The site on this bacterial HypC/HybG/HupF family hydrogenase formation chaperone poses a mixed chemical problem. Its strands and loops expose hydrophobic side chains, with acidic and basic residues close by, and a binder has to accommodate them all with one surface.

The target sequence is: MCLAIPGKIIETFDENGLKMGKIDYSGSVSKACLAYVPEADVGQYVIVHAGFAISVLDEEEAQKSLEAWDEITDKLREEGYEVENEPLSDKKKREQDQK

The starting binder, a nanobody (VHH), is: QVQLQESGGGLVQPGGSLRLSCAASGFTIDDYAMSWVRQAPGEGREWVSSIFPNSDAAYYADSVKGRFTIARDNVKNTLYLLMDSLKSDDTAVYYCAKFDWTEDYTEDTIYWGQGTQVTVSS

Predicted complex (target, then binder):
Amino acid sequence: MCLAIPGKIIETFDENGLKMGKIDYSGSVSKACLAYVPEADVGQYVIVHAGFAISVLDEEEAQKSLEAWDEITDKLREEGYEVENEPLSDKKKREQDQK
Amino acid sequence: QVQLQESGGGLVQPGGSLRLSCAASGFTIDDYAMSWVRQAPGEGREWVSSIFPNSDAAYYADSVKGRFTIARDNVKNTLYLLMDSLKSDDTAVYYCAKFDWTEDYTEDTIYWGQGTQVTVSS
């Protein structure tokens, strides 16, 4: 099961003719293909599924999704699951988790 | 070992149809985002379509929407691209690609087949 997690584009580049992005999930960085959302730019948030960005979020949407994600991960930790290297979290929540 | 083998390309007249196939081995095709990407002579690669794991959710470049359909056959472990209303601008080598999003953040995010030639001649 794959959860759609917002990430912030910190760099765009071309790889083999495809528009790609480096996506920051609050310190965890990965690559994703941006070909479906060619309008996406550095500083914007995207929903990535299976290595492919499928939508661009505005600031309010991104914040709400990040808050929802933090709530889910908090619940998992309360139930004893390890939540490693969250792709998407705010800085406050990530700093708390690293203590 | 991941292997992708495209077939079904050929010469077709404008307005014609083709079905491309991509036989996959070394992995279960339903577990990954699978894509078609094309490269016209002298051009860079252009993303065409993707189909997503464990679902029929599919996405298309604007240039092919309404004319192309991506599909997956999990029994045959094969990806398809059904192309209708072909235009000369569709002339290209068509590549099957496997997207591996799941870990390591390494350089091996996309695995490619060898391609199949589609030529739409007026």

Nothing here is measured, as every structure and outcome is a computed prediction. Residues are numbered sequentially along each chain, not by an antibody scheme. Each round edits the best design so far and is compared with it, and only improvements are carried forward.

Round 1. The binder's Y59, in CDR2, rests on target Y36 and I54. Is Y59D positive, negative or null for affinity?

Result: Strongly negative, by prediction. The variant cannot be placed reliably on the target. A short, charged aspartate is probably a poor replacement for a ring that covers two largely nonpolar side chains.

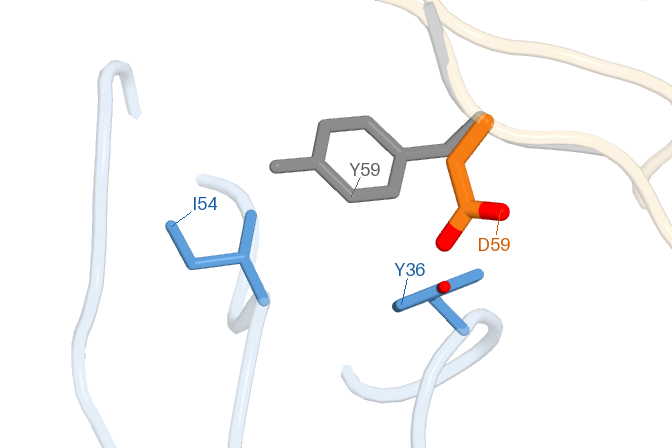
Y59D beside target Y36 and I54, with the old side chain gray, the new one orange and target residues blue. The close-ups each come from a single predicted structure, whose polar contacts are dashed; the text goes by what most predictions agree on, which may be fewer bonds.

Round 2. In the binder's CDR3, F99 contacts target C33 and F52, while Y105 lies against target V29 and S30. Is binding preserved in the variant with F99H and Y105H?

Result: No, predicted binding is reduced, and no dependable binding mode emerges. Histidine is smaller and more polar than either original ring and may cover these surfaces less well, though either edit could be responsible.

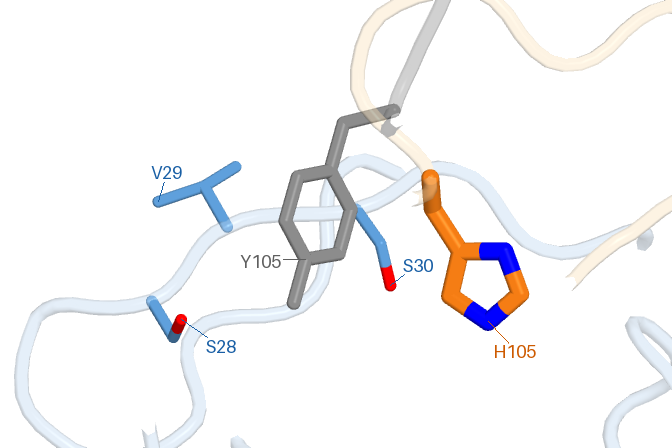
Y105H beside target S28, V29 and S30.

Round 3. The binder's F52, in CDR2, meets target H49, F52 and I54, and its Y105 meets target V29 and S30. Do F52K and Y105P bring about stronger binding than that of the best design so far?

Result: No, modelled binding weakens sharply, leaving the binder's placement uncertain. Lysine would bring a charge into a hydrophobic cluster, while proline removes an aromatic ring and constrains the loop's backbone. Both are plausible causes.

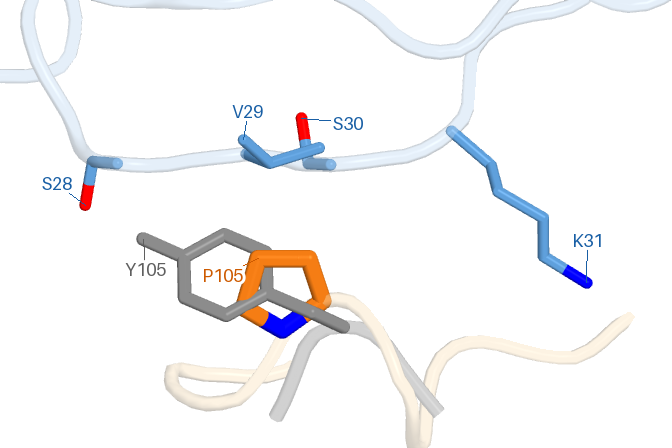
Y105P beside target S28, V29, S30 and K31.

Round 4. Binder F99 sits on target C33 and F52, while I110, also in CDR3, only grazes target L18 and M20. What happens to binding when the binder carries F99L and I110F?

Result: Predicted binding stays about level, so neither edit is kept. The binder shifts, setting L99 against target G51 and F52, and F110 against target L18 and C33. Binder W101 gains packing and a hydrogen bond with target D90, but binder D108 approaches the like charge of target E15. These gains and costs may cancel.

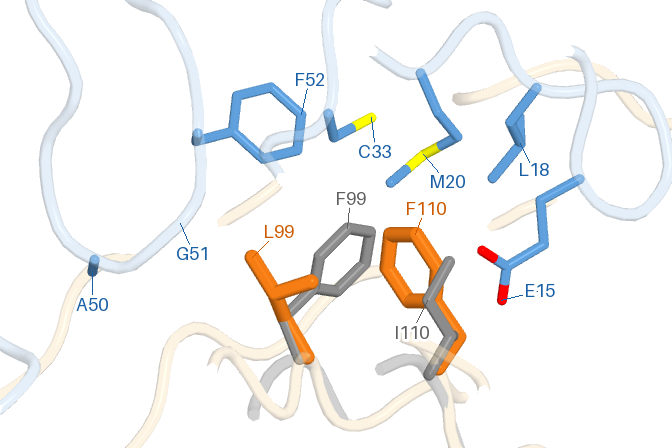
F99L and I110F among target residues including L18, C33, G51 and F52.

Round 5. The binder's P53, in CDR2, touches target A50, and its I110 skims target L18 and M20. Is binding enhanced by P53L with I110L?

Result: No, it is predicted to diminish, and the complex is too uncertain to show new contacts. Losing proline may loosen CDR2, but the change of shape at position 110 could also contribute.

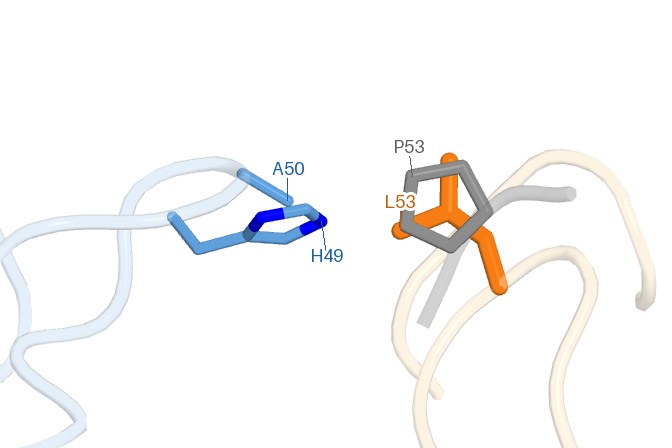
P53L beside target H49 and A50.

Round 6. Binder F52 lies against target H49, F52 and I54, and binder Y105 against target V29 and S30. Are F52L and Y105W a gain-of-affinity pair?

Result: Yes, predicted affinity improves, and both edits are carried forward. In a shifted arrangement, L52 holds on to target H49 and F52, binder Y59 also reaches target F52, and W105 only brushes target V29 and S30. The smaller leucine may let CDR2 settle differently while remaining hydrophobic, but the contacts do not clearly explain the gain.

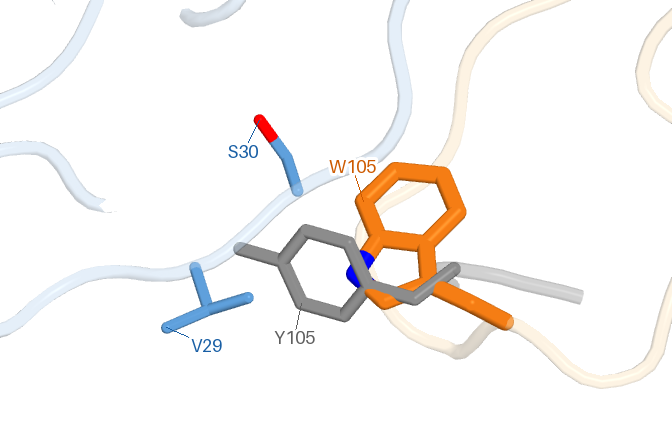
Y105W beside target V29 and S30.

Round 7. The binder's S50, in CDR2, now touches target F52, and its W101, in CDR3, lies on target G51. Are S50Y and W101N together positive, negative or null for affinity?

Result: Negative by a wide margin in the prediction, with no trustworthy placement. Tyrosine may crowd the space that serine occupies, and asparagine cannot match the broad face that tryptophan lays over a glycine backbone.

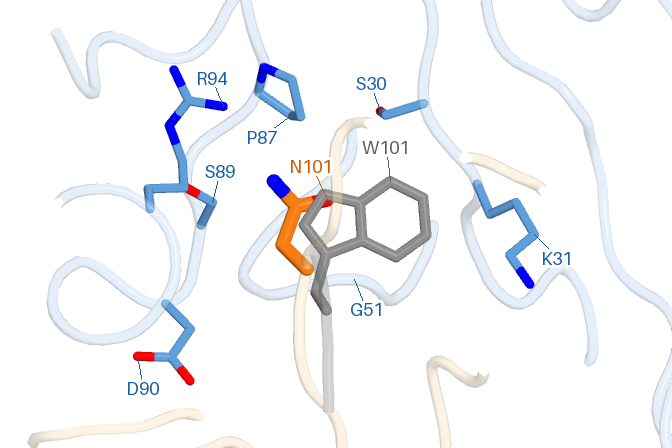
W101N among target residues including K31, G51 and D90.

Round 8. Binder S50 contacts target F52, and binder Y59 spans target Y36, F52 and I54. Is binding preserved in the variant with S50G and Y59F?

Result: No, computed binding is reduced. The binder moves, leaving F59 on target Y36 alone and G50 scarcely reaching that residue. Binder A33 and L52 gain target F52 and Y36 respectively, but binder W47, F99 and W112 lose target F52, C33 and L18. Each edit removes a hydroxyl, and one or both of the original side chains may help keep the wider interface aligned.

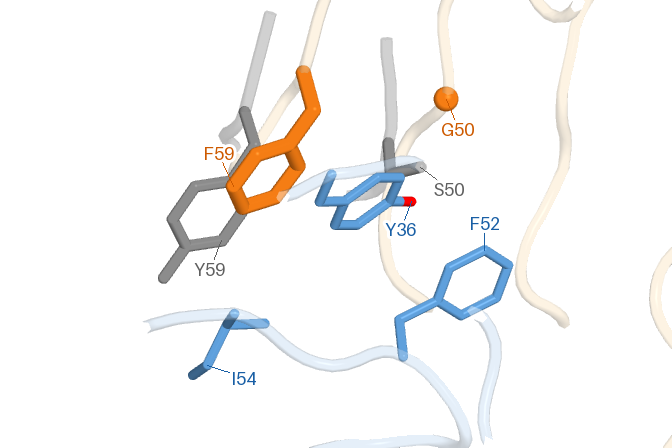
Y59F and S50G beside target Y36, F52 and I54.

Round 9. Binder Y59 covers target Y36, F52 and I54, while binder W101 covers target G51. Do Y59V and W101N bring about stronger binding than that of the best design so far?

Result: No, binding is expected to weaken greatly, and no convincing complex is found. Replacing two large rings with small side chains probably strips packing from both CDR2 and CDR3, although their shares cannot be separated.

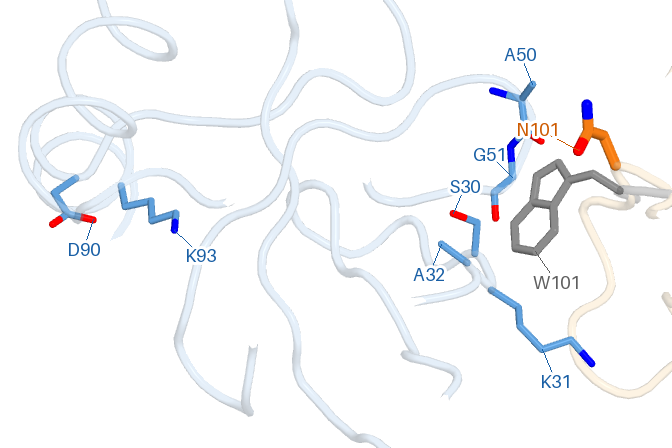
W101N among target residues including K31, A32, A50 and G51.

Round 10. In the binder's CDR3, E103 forms a salt bridge with target R94 but also lies near the acidic target E86. Binder D108 is similarly close to target E15. What happens to binding when the binder carries E103H and D108L?

Result: Predicted binding improves, and both edits are kept. H103 makes no consistent contact, while L108 settles against target M20. Relieving charge repulsion and adding hydrophobic contact probably outweigh the lost salt bridge, but neither edit can be credited alone.

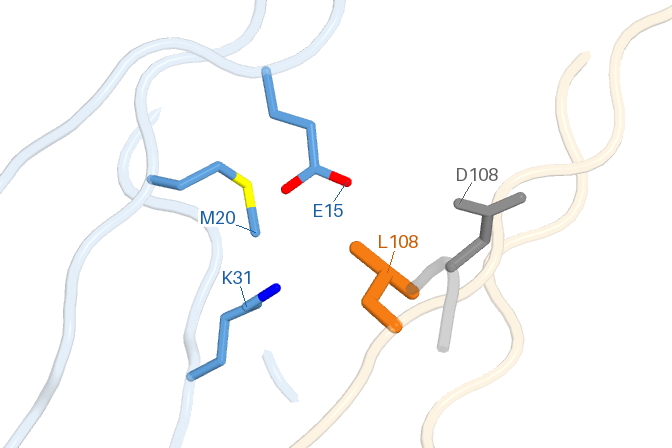
D108L beside target E15, M20 and K31.

Round 11. Binder Y59 now rests on target Y36 and I54, and binder W101 on target G51. Is binding enhanced by Y59W with W101E?

Result: No, modelled binding is greatly diminished. W59 retains both partners and adds target F52, but binder L52 and F99 lose that same residue. E101 touches target A50 and sits near the like charge of target D90. The bulkier ring may displace its neighbours, while the glutamate probably adds repulsion.

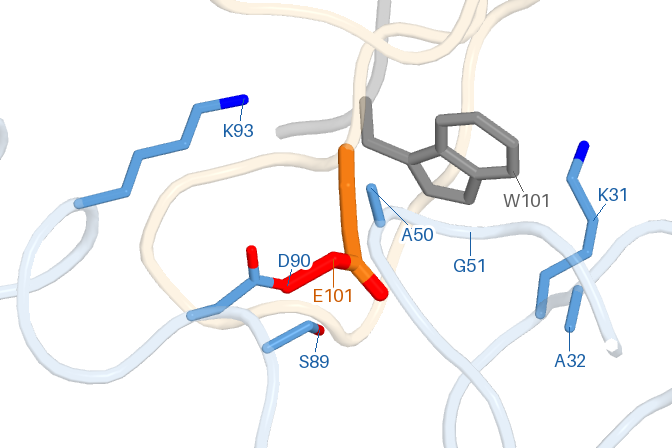
W101E among target residues including A50, G51 and D90.

Round 12. In the best design so far, W105 contacts target A50, G51 and P87, and its backbone hydrogen-bonds to that of target K31. Is W105Y, a return to the starting residue, a gain-of-affinity substitution?

Result: Yes, computed affinity improves, and the edit is kept. Y105 preserves the backbone bond and the contacts with target A50 and G51, trades target P87 for S89, and hydrogen-bonds to the backbone of target D90. Binder W101 also gains target M20. Tyrosine probably suits this spot because it combines a flat ring with a well-placed polar tip.

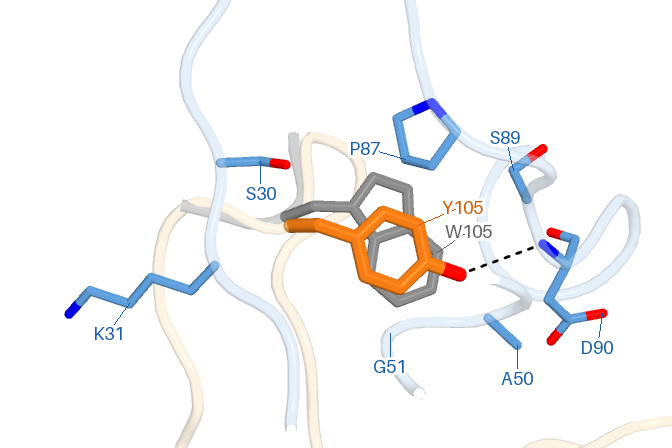
W105Y among target residues including K31, A50, G51, S89 and D90.

Round 13. The binder's H103 now leans on target D97, in a helix. Is H103Y positive, negative or null for affinity?

Result: Essentially null, by prediction, so histidine stays. Y103 lies against target R94, E95 and Q98 instead. Contact with such flexible, polar side chains probably offers little more than histidine already achieves.

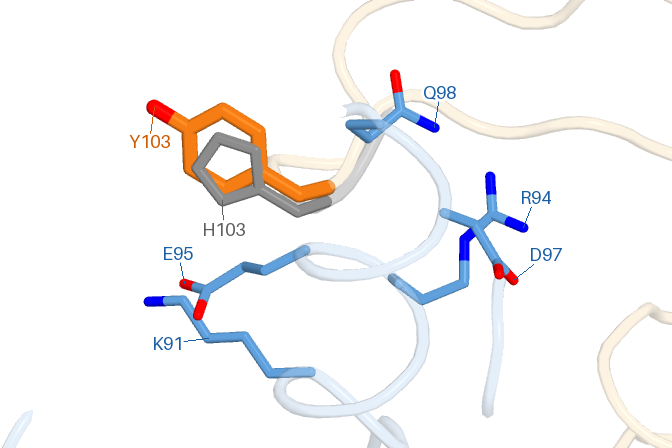
H103Y beside target K91, R94, E95, D97 and Q98.

Round 14. Binder W101 now contacts target M20, K31, A32 and G51, with a backbone hydrogen bond to target K93. Further along CDR3, T106 grazes target V29 and K31. Is binding preserved in the variant with W101F and T106A?

Result: No, predicted binding is reduced. F101 sits on target A50 and G51, and A106 remains peripheral. As the binder shifts, its Y59, L108 and W112 gain contacts, but its Y105 loses target A50 and G51. The smaller ring may take over the surface that Y105 uses without replacing tryptophan's reach, though T106A could share the blame.

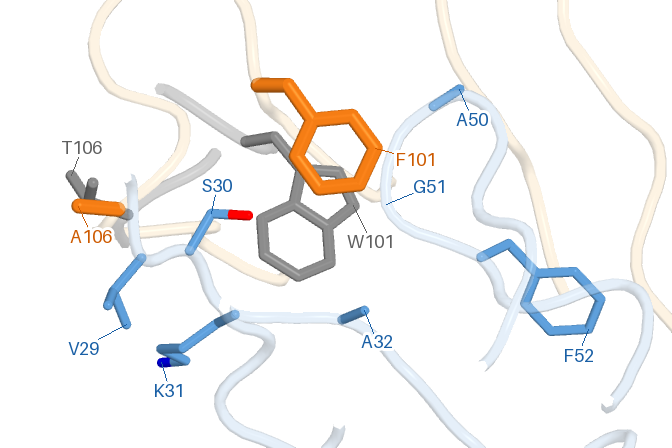
W101F and T106A among target residues including V29, K31, A50 and G51.

Round 15. In the binder's CDR3, D100 has no lasting contact with the target, and I110 only skims target N16 and L18. Do D100Y and I110N bring about stronger binding than that of the best design so far?

Result: No, computed binding weakens severely. Y100 finds no steady partner and N110 hardly reaches target L18, so their own contacts explain little. The binder moves, its Y59 and W101 gaining target F52 and A50 respectively, while its Y105 loses target A50 and G51. The original residues may support the shape of CDR3.

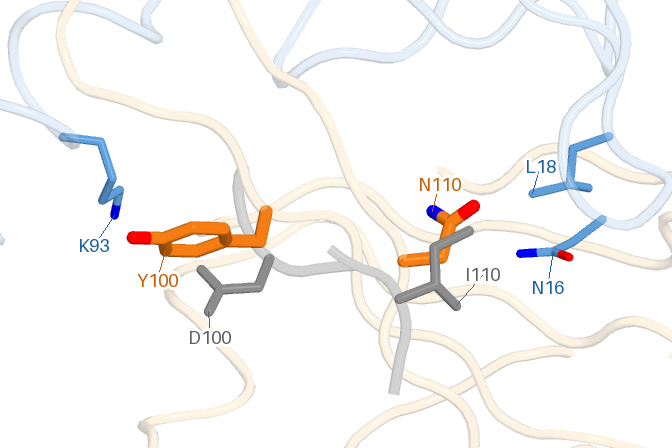
I110N and D100Y with target N16, L18 and K93.

Round 16. Binder Y105 lies on target A50, G51 and S89 and hydrogen-bonds to the backbones of target K31 and D90. What happens to binding when the binder carries Y105T?

Result: Binding is expected to deteriorate. T105 merely brushes target S30. In the rearranged complex, binder W101 exchanges target M20 and A32 for A50, and binder L108 gains a backbone hydrogen bond to target K31. Threonine keeps a hydroxyl but probably lacks the reach and surface to stand in for tyrosine.

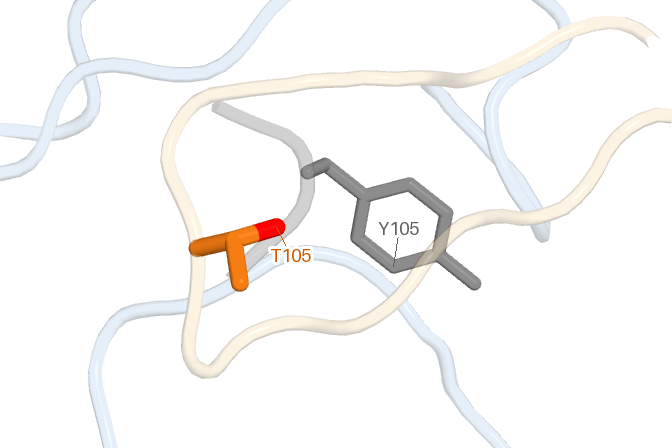
Y105T, with the earlier binder laid onto the variant's pose.

Round 17. In the binder's CDR2, L52 touches target H49 and F52, and Y59 touches target Y36 and I54. Is binding enhanced by L52G with Y59T?

Result: No, predicted binding falls steeply, and the binder has no reliable placement. Glycine removes one side chain and threonine shortens the other, which probably leaves much of this hydrophobic patch uncovered.

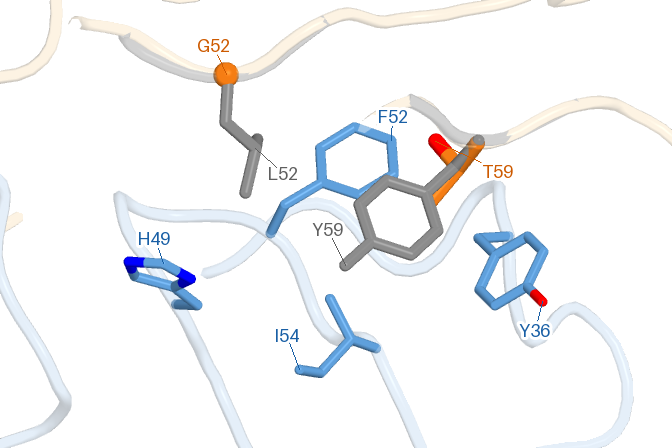
Y59T and L52G beside target Y36, H49, F52 and I54.

Round 18. Binder L52 meets target H49 and F52, while binder F99 now meets target L18 and C33. Are L52P and F99K a gain-of-affinity pair?

Result: No, they greatly reduce predicted affinity, and no well-defined complex emerges. Proline may distort CDR2, and lysine would have to shed water to sit against nonpolar side chains. Either could account for the loss.

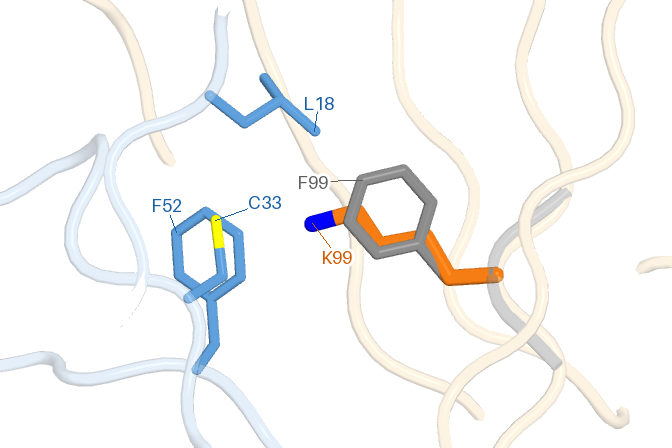
F99K beside target L18, C33 and F52.

The best design overall is the one from round 12, which is predicted to bind far better than the start and has a confidently modelled interface. It carries F52L, E103H and D108L, with tyrosine restored at position 105.

Its sequence is: QVQLQESGGGLVQPGGSLRLSCAASGFTIDDYAMSWVRQAPGEGREWVSSILPNSDAAYYADSVKGRFTIARDNVKNTLYLLMDSLKSDDTAVYYCAKFDWTHDYTELTIYWGQGTQVTVSS

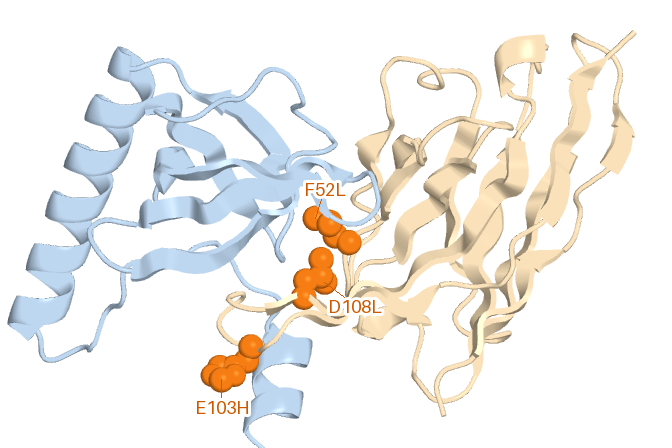
The final complex, with the target pale blue, the binder pale orange and side chains that differ from the start as orange spheres.

Against this target, the predictions favor hydrophobic cover of the right size. Around target Y36, H49, F52 and I54, that means the binder's framework W47, a nonpolar residue such as leucine at 52 and tyrosine at 59, with a small serine at 50. Around target L18, M20 and C33, it means nonpolar side chains at binder positions 99 and 108, alongside a broad tryptophan at 101. Tyrosine at 105 covers target A50 and G51 while hydrogen-bonding to the target's backbone, and it fares better than tryptophan or threonine. Single edits support the choices at 59 and 105, whereas the rest depend on paired edits or modelled contacts.

At the rim, the favored design pairs binder D31 and E107 with target K92 and K31 respectively, and binder N54 with target D90, while position 103 accepts histidine or tyrosine. The predictions argue against acidic side chains near target E15 or D90, charges on the hydrophobic patches, and smaller replacements for the binder's rings at 59, 101 and 105. They also favor caution with adding or removing loop prolines, and with binder D100 and I110, which may shape the interface while hardly touching the target.